Redesigning a minibinder against a DUF814 domain-containing protein

The target, a DUF814 domain-containing protein from a Lentisphaerota bacterium: MKPNPITVTFWKYDLGDGWEAWAGKTEVDNDLVSFRLAHPEDFWFHINGLPGSHVILKFTGDTEDKPEPTRQLKDAAAIAAYHSKARNAGNVAVTCTKAKFVSKPKGAKPGSVQVRQTNNLKAKPAIPKPPTDAKIILEYD
The starting binder, a minibinder of 88 residues: MLIIIDLKDAARRRRLAAELRRALRRLRPGSPRYEAARRLYRMLRRGAAEARRTGIINVNVKGLTKEQVATIRRYLRRHRLRFAYEVE

Predicted complex (target, then binder):
Amino acid sequence: MKPNPITVTFWKYDLGDGWEAWAGKTEVDNDLVSFRLAHPEDFWFHINGLPGSHVILKFTGDTEDKPEPTRQLKDAAAIAAYHSKARNAGNVAVTCTKAKFVSKPKGAKPGSVQVRQTNNLKAKPAIPKPPTDAKIILEYD
Amino acid sequence: MLIIIDLKDAARRRRLAAELRRALRRLRPGSPRYEAARRLYRMLRRGAAEARRTGIINVNVKGLTKEQVATIRRYLRRHRLRFAYEVE
Repeated sequence: MKPNPITVTFWKYDLGDGWEAWAGKTEVDNDLVSFRLAHPEDFWFHINGLPGSHVILKFTGDTEDKPEPTRQLKDAAAIAAYHSKARNAGNVAVTCTKAKFVSKPKGAKPGSVQVRQTNNLKAKPAIPKPPTDAKIILEYD
Repeated sequence: MLIIIDLKDAARRRRLAAELRRALRRLRPGSPRYEAARRLYRMLRRGAAEARRTGIINVNVKGLTKEQVATIRRYLRRHRLRFAYEVE
């Protein structure tokens, strides 16, 4: 009776202190991570000027004890560079913003977005440890 | 592990909160169903201001059994809330 549930796949990194980074695996997964799974206040990362995963940095612990991310911002930027065409590069520019400032222009291809209120972070492509392959199911009424 | 809940519909949110309050009075404290209801209710209450601004909350279900997570999903379906959940 219900529409088929939508499955989103991503690489999940536990960055400590309740912070996780979620990197989309495909262009469709990237859009779903950015526009369906991200909380508006999640941090959003993407390699500057090159193809790559959309990465969100999400607090998954108790909201009352949400620590300020510092190292985790740097880690998420490095992960975004790793999951990009710049994987084998030295330091590269990574765009960082809040998910609420990422939008999908009408008619844009999967994975293509517009961003506002951005900062550039320098990051060398790297992962702090192997990710978990993660899957989320979207259910509607 | 998370359940991500869309709470933009205030009437549905309020109905869920009311049902959870009734369930917490009726269920045996410490029972599996009580703990599932309590976890969802606690996160709903703590996220209320955030939900009004953004319409989204994240519910951490770490430490709950598969059956307890299913109980939470059942509450959400019953009140016709949109949600997303992680599969192991």

Every structure and every outcome described here is a structure prediction model's opinion of the interface, not something measured at the bench.

The site on the target combines an exposed strand, K135 to E139, with a loop running from A38 to D42, plus R36, L37, K12, W22, K58 and T60 nearby. In the starting design, the binder's last strand lies along the target's strand, with F83, Y85 and V87 making backbone hydrogen bonds to E139, I137 and K135. Beside them, the binder's E86 forms a salt bridge with the target's K12. The binder's L2 and I4 pack on W22, while E50, T54 and I56 sit around H39. The binder's N60 uses its side chain to hydrogen bond to the backbone of T60.

The first design combines A to R at position 18, I to Q at position 56 and N to D at position 58. The modelled interaction gets stronger, and all three mutations enter the template. Residue 18 has no steady contact with the target before or after. Q56 still packs on H39, as I56 did. D58 gains packing on H39 and a salt bridge with the target's K58, though it also sits near the like-charged D42. The new charge pairing probably helps, but the mutations were not separated.

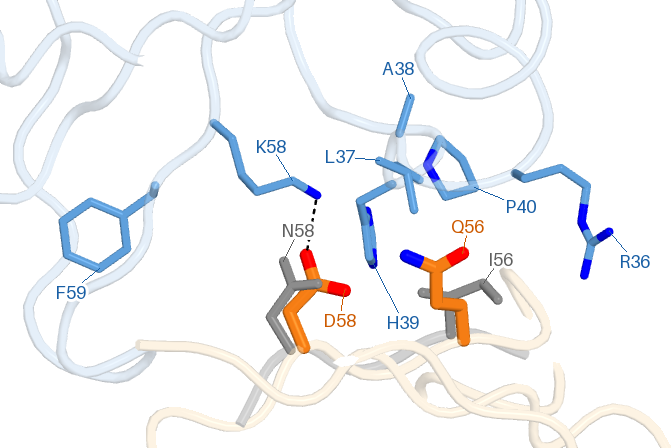
I to Q at position 56 and N to D at position 58, near the target's H39 and K58, with the old side chains in gray, the new ones in orange and the target's residues in blue. Each close-up shows one of several predicted models, with close polar atoms joined by dashes; only those that persist from model to model count as bonds in the text.

Next come L to G at position 2 and F to I at position 83. Together they are predicted to be severely damaging, so the template stays as it was. L2 had packed on W22 and T60, and G2 has no steady contact. I83 keeps both the backbone hydrogen bonding and the packing on E139 that F83 had. I4 also loses its packing on W22 and L37. A likely factor is that glycine has no side chain with which to fill the space at W22.

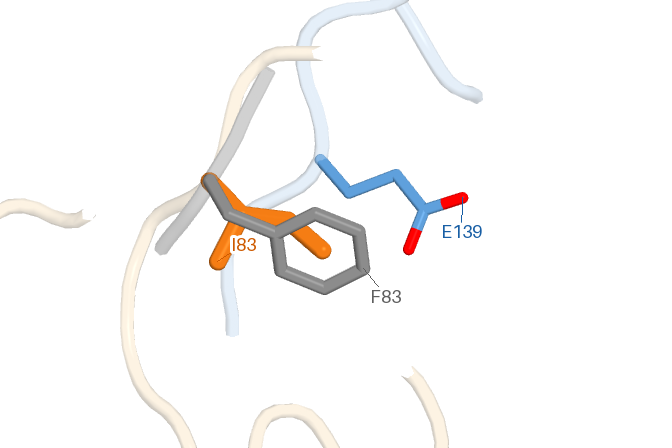
F to I at position 83, beside the target's E139.

Another design carries L to Q at position 2, Y to H at position 85 and E to R at position 86. It is expected to reduce affinity greatly, and the template is kept. None of the three new residues is placed with confidence, so their contacts cannot be read. In the template, L2 packs on W22 and T60, Y85 pairs with I137, and E86 bridges to K12. Arginine at 86 would put positive charge near the positive K12, which may contribute.

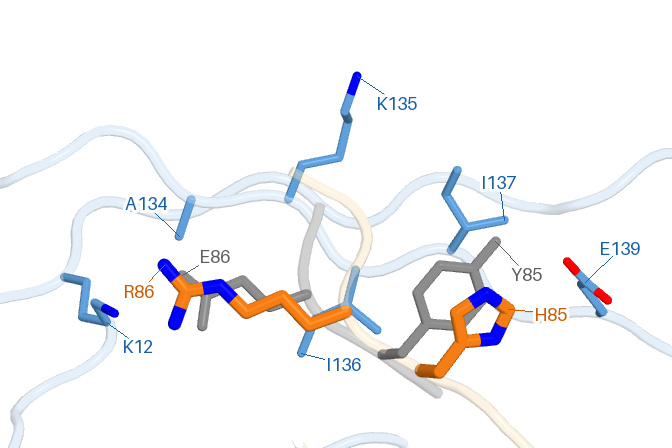
Y to H at position 85 and E to R at position 86, near the target's K12, I136 and I137.

With R to I at position 77 and E to M at position 86, the modelled interaction gets weaker, though not drastically, and neither mutation is kept. R77 had a salt bridge with E139, and I77 touches nothing steadily. M86 packs on K12, W22 and I136 but cannot replace E86's salt bridge with K12. The binder's R73 picks up a salt bridge with E139. The loss of charge pairing at K12 plausibly outweighs the added packing.

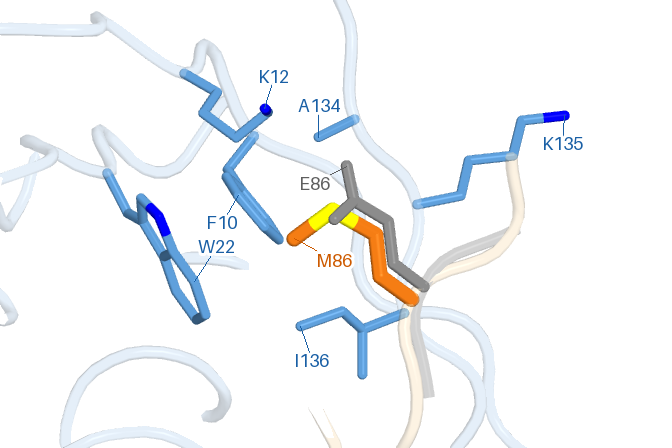
E to M at position 86, near the target's K12, W22 and I136.

I to V at position 4 and D to N at position 58 are tried together, and the pair is predicted to destabilize the complex strongly. The template is unchanged. I4 packs on W22 and L37, whereas the smaller V4 has no steady contact. N58 loses the salt bridge with the target's K58 and most of its hold on H39. Asparagine carries no charge, which fits the lost bridge, but the two mutations cannot be told apart.

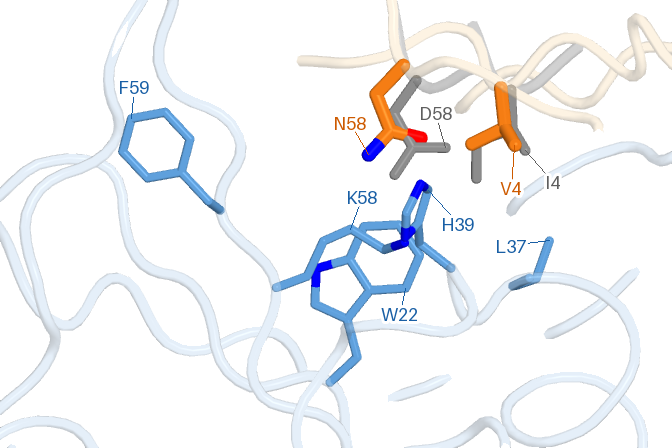
D to N at position 58 and I to V at position 4, near the target's W22, L37, H39 and K58.

R to A at position 26 and N to Q at position 60 form the next pair, which is predicted to be advantageous; both mutations join the template. Residue 26 has no steady contact in either form. Q60 keeps the side-chain hydrogen bond to the backbone of T60. Elsewhere, Q56 now also packs on P40, and R73 gains a salt bridge with E139. Glutamine is longer than asparagine but keeps the same amide group, which may be why the bond survives.

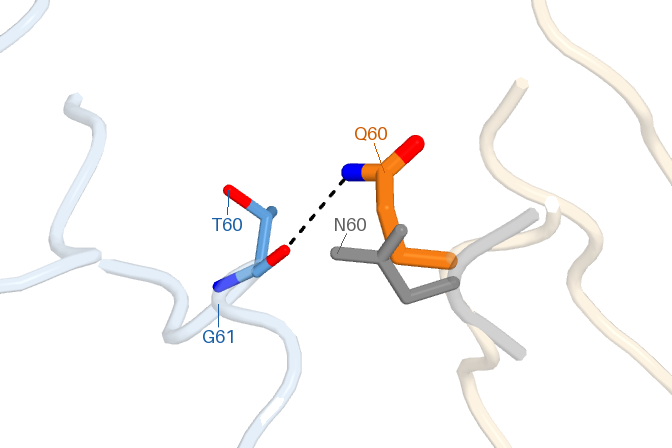
N to Q at position 60, near the target's T60 and G61.

Y at position 60 in place of Q, together with F to I at position 83, is expected to weaken binding by a large margin. The template stands. Y60 packs on T60 but gives up the hydrogen bond to its backbone, and the packing of L2 on T60 and of Q56 on P40 disappears. I83 again keeps its contacts with E139. Replacing a flexible amide with a bulky aromatic ring may disturb this corner.

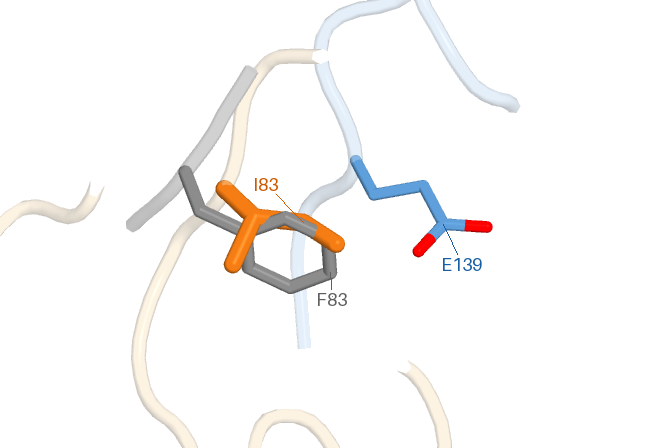
F to I at position 83, beside the target's E139.

The design with F to Y at position 83 and Y to M at position 85 is also predicted to be far less stable in complex, and it is set aside. Y83 keeps F83's contacts and adds a side-chain hydrogen bond to E139. M85 keeps the backbone pairing with I137 but loses Y85's packing on I137 and E139. R77 loses its salt bridge with E139, while R46 gains one with E64. These mixed changes do not explain so large a drop.

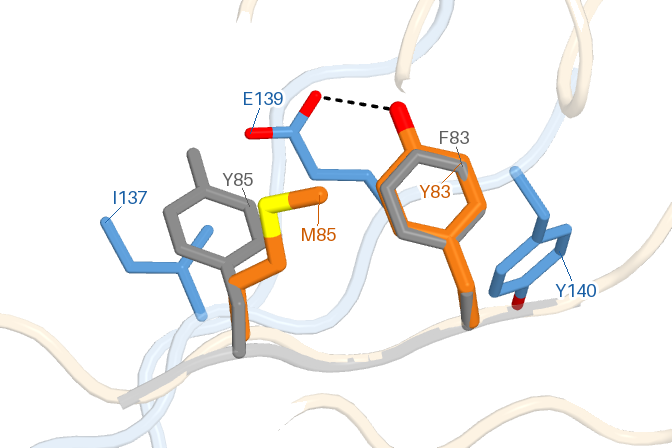
F to Y at position 83 and Y to M at position 85, near the target's I137, E139 and Y140.

Three mutations follow: T to S at position 54, Q to S at position 56 and V to E at position 87. The modelled interaction becomes much weaker, and the template remains. S54 keeps T54's contacts with H39 and P40. S56 loses the side-chain hydrogen bond to the backbone of L37 and nearly all of the packing on H39 and P40. E87 keeps its backbone pairing and even gains a salt bridge with K135. Serine's short side chain at 56 is a reasonable suspect.

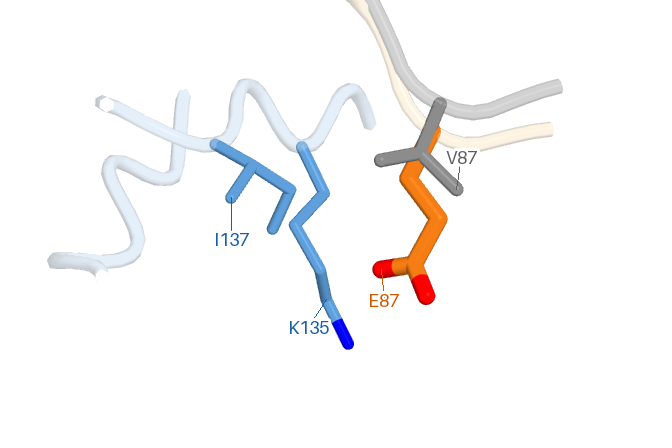
V to E at position 87, near the target's K135 and I137.

Q to Y at position 60 now comes with R to V at position 80. The outcome is predicted to be badly damaging, and nothing is carried forward. Y60 packs on the target's K58 instead of hydrogen bonding to the backbone of T60, and L2 loses T60 as well. V80 only grazes D141, and R80 had no steady contact to lose. The bulky ring at 60 is again a plausible cause, though not an isolated one.

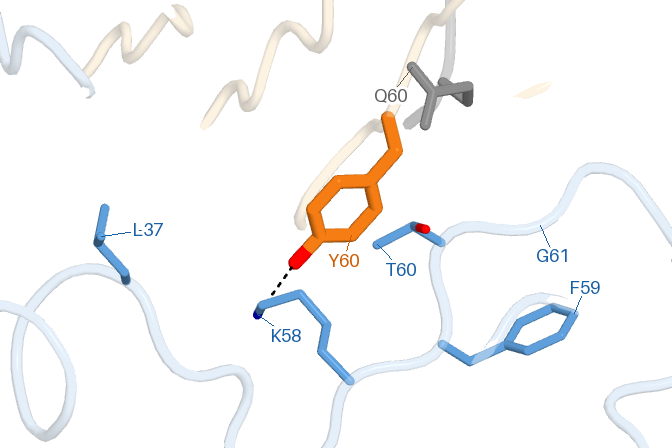
Q to Y at position 60, near the target's K58, F59 and T60.

Another design joins Q to Y at position 60, Y to F at position 85 and V to E at position 87. A large loss of affinity is expected, so the template holds. Y60 packs on T60 without the hydrogen bond. F85 keeps the backbone pairing with I137 but not the packing on I137 and E139. E87 keeps V87's contacts, this time without a salt bridge to K135. Losing the polar group that Q60 offers to T60 may contribute.

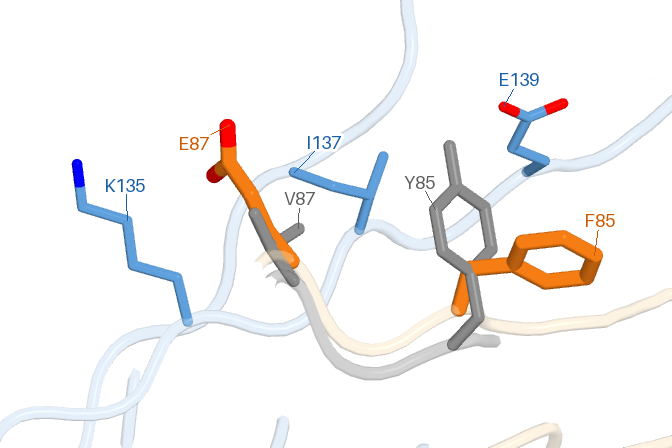
Y to F at position 85 and V to E at position 87, near the target's K135, I137 and E139.

Q to N at position 56, Q to R at position 60 and Y to N at position 85 are predicted to destabilize the complex heavily when combined. The template does not change. N56 loses the hydrogen bond to L37 and the packing on H39 and P40, touching A38 only lightly. R60 shifts its hydrogen bond from the backbone of T60 to that of F59. N85 keeps only its backbone pairing. Asparagine at 56 is shorter than glutamine, which may explain the lost reach.

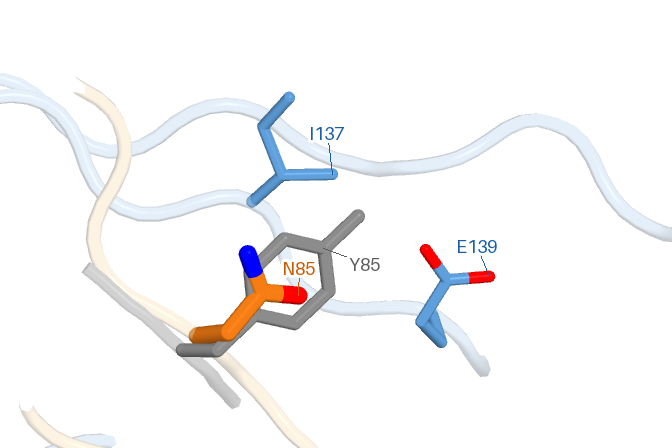
Y to N at position 85, near the target's I137 and E139.

R to M at position 77 and E to V at position 86 together make the modelled interaction much weaker, and both are dropped. M77 packs on K2 of the target but loses the salt bridge with E139. V86 keeps the packing on I136 and loses the salt bridge with K12. Two uncharged side chains replace two that paired with opposite charges, the likeliest reason the contacts offer.

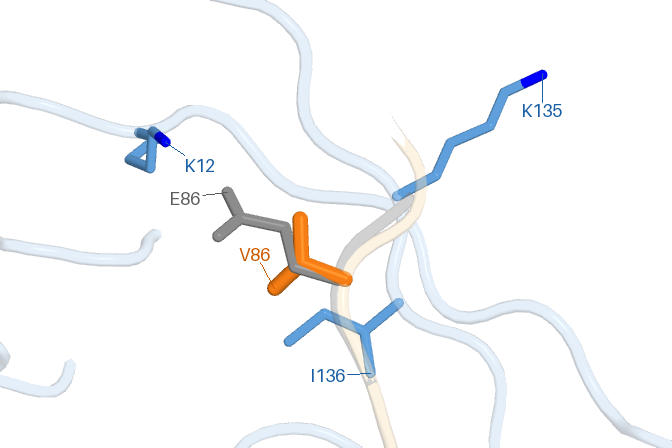
E to V at position 86, near the target's K12, K135 and I136.

D to W at position 58 and A to M at position 84 are expected to cut affinity sharply, and the template is kept. Both new side chains gain packing: W58 on L37, A38 and H39, and M84 on L37, I136 and L138. Yet the salt bridge from D58 to the target's K58 is gone, and L2 and I4 lose their contacts with T60, W22 and L37. The added bulk may push neighbouring parts of the binder out of place.

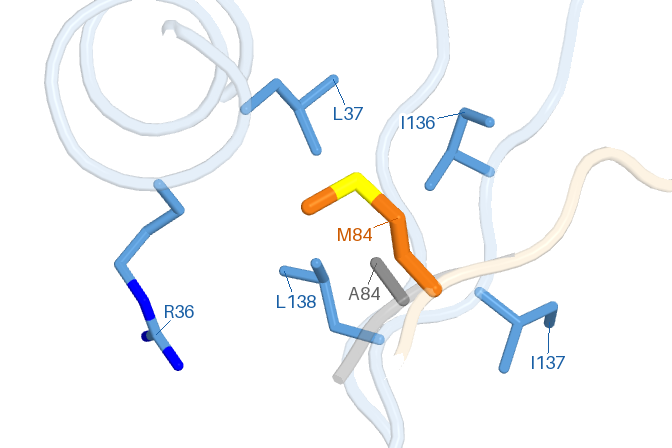
A to M at position 84, near the target's L37, I136 and L138.

R to Q at position 82 and Y to L at position 85 are predicted to be advantageous together, and both enter the template. R82 packed on Y140 but sat close to the like-charged R36; Q82 hydrogen bonds to R36 and packs on L138 and Y140. L85 keeps the backbone pairing with I137 but not Y85's packing, and I4 loses W22. A84 gains packing on I136. Relief of the charge repulsion at R36 is a plausible benefit, while the contacts do not show what L85 adds.

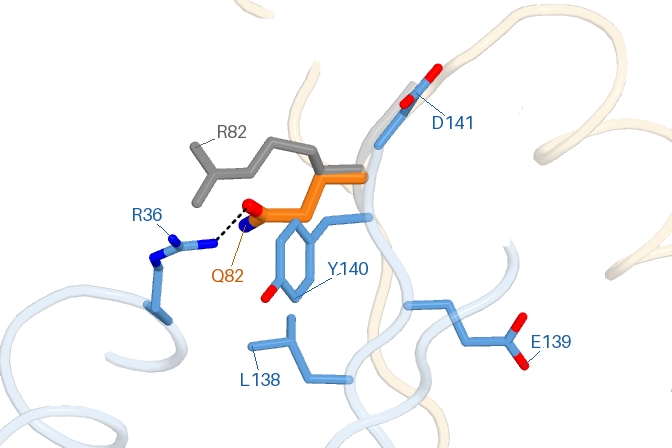
R to Q at position 82, near the target's R36, L138 and Y140.

R to K at position 80, F to L at position 83 and A to S at position 84 are predicted to be highly damaging as a set, and the template stays. None of the three new residues is placed with confidence. In the template, F83 pairs with and packs on E139, A84 packs on I136 and L138, and R80 only grazes D141. Serine would bring a polar group to the greasy surface of I136 and L138, which may count against it.

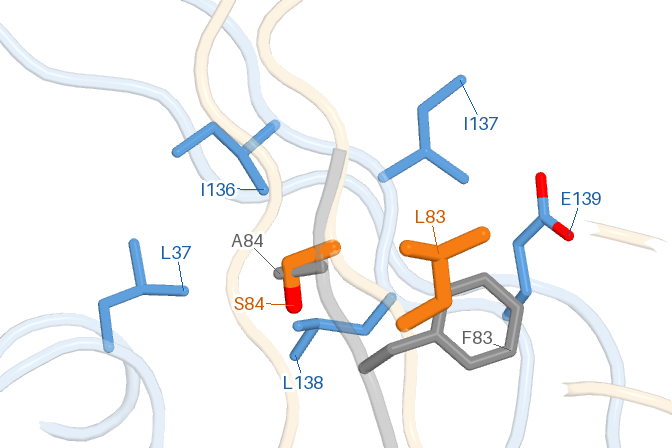
A to S at position 84 and F to L at position 83, near the target's I136, L138 and E139.

The best design overall is therefore the one that introduced Q82 and L85, on top of R18, A26, Q56, D58 and Q60. Its modelled interaction is much stronger than that of the starting design.

The final binder: MLIIIDLKDAARRRRLARELRRALRALRPGSPRYEAARRLYRMLRRGAAEARRTGQIDVQVKGLTKEQVATIRRYLRRHRLQFALEVE

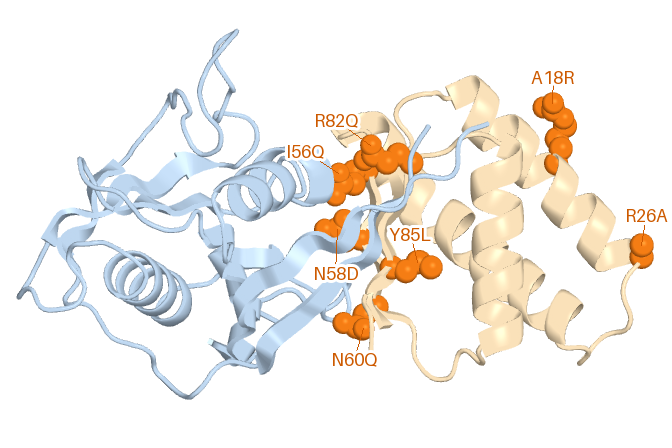
The whole final complex, with the target in pale blue, the binder in pale orange and the side chains that differ from the start as orange spheres.

What the predictions favor is a binder strand that pairs with the target's K135 to E139 and carries the right side chains. Position 83 favors F: I, L and Y all appear only in weakened designs, even where the backbone pairing survives. Position 84 favors a small, nonpolar A over M or S. At 85, L is the only replacement found in an improved design, and it arrived with Q82; H, M, F and N all came in losing combinations. Position 86 favors a negative charge facing K12, since R, M and V all accompany losses. V87 is best left alone, as E fared badly in both combinations, even when it bridged to K135.

Around the loop, position 56 favors a Q long enough to reach L37, H39 and P40, and position 58 a D that can pair with the target's K58. Position 60 favors an amide side chain that bonds to the backbone of T60, not Y or R. Near W22, L2 and I4 should stay greasy and full-sized. R77 suits the negative E139, and an uncharged Q82 suits the positive R36. Most of these mutations were tested in company, so each preference is a lead to test singly, not a settled rule.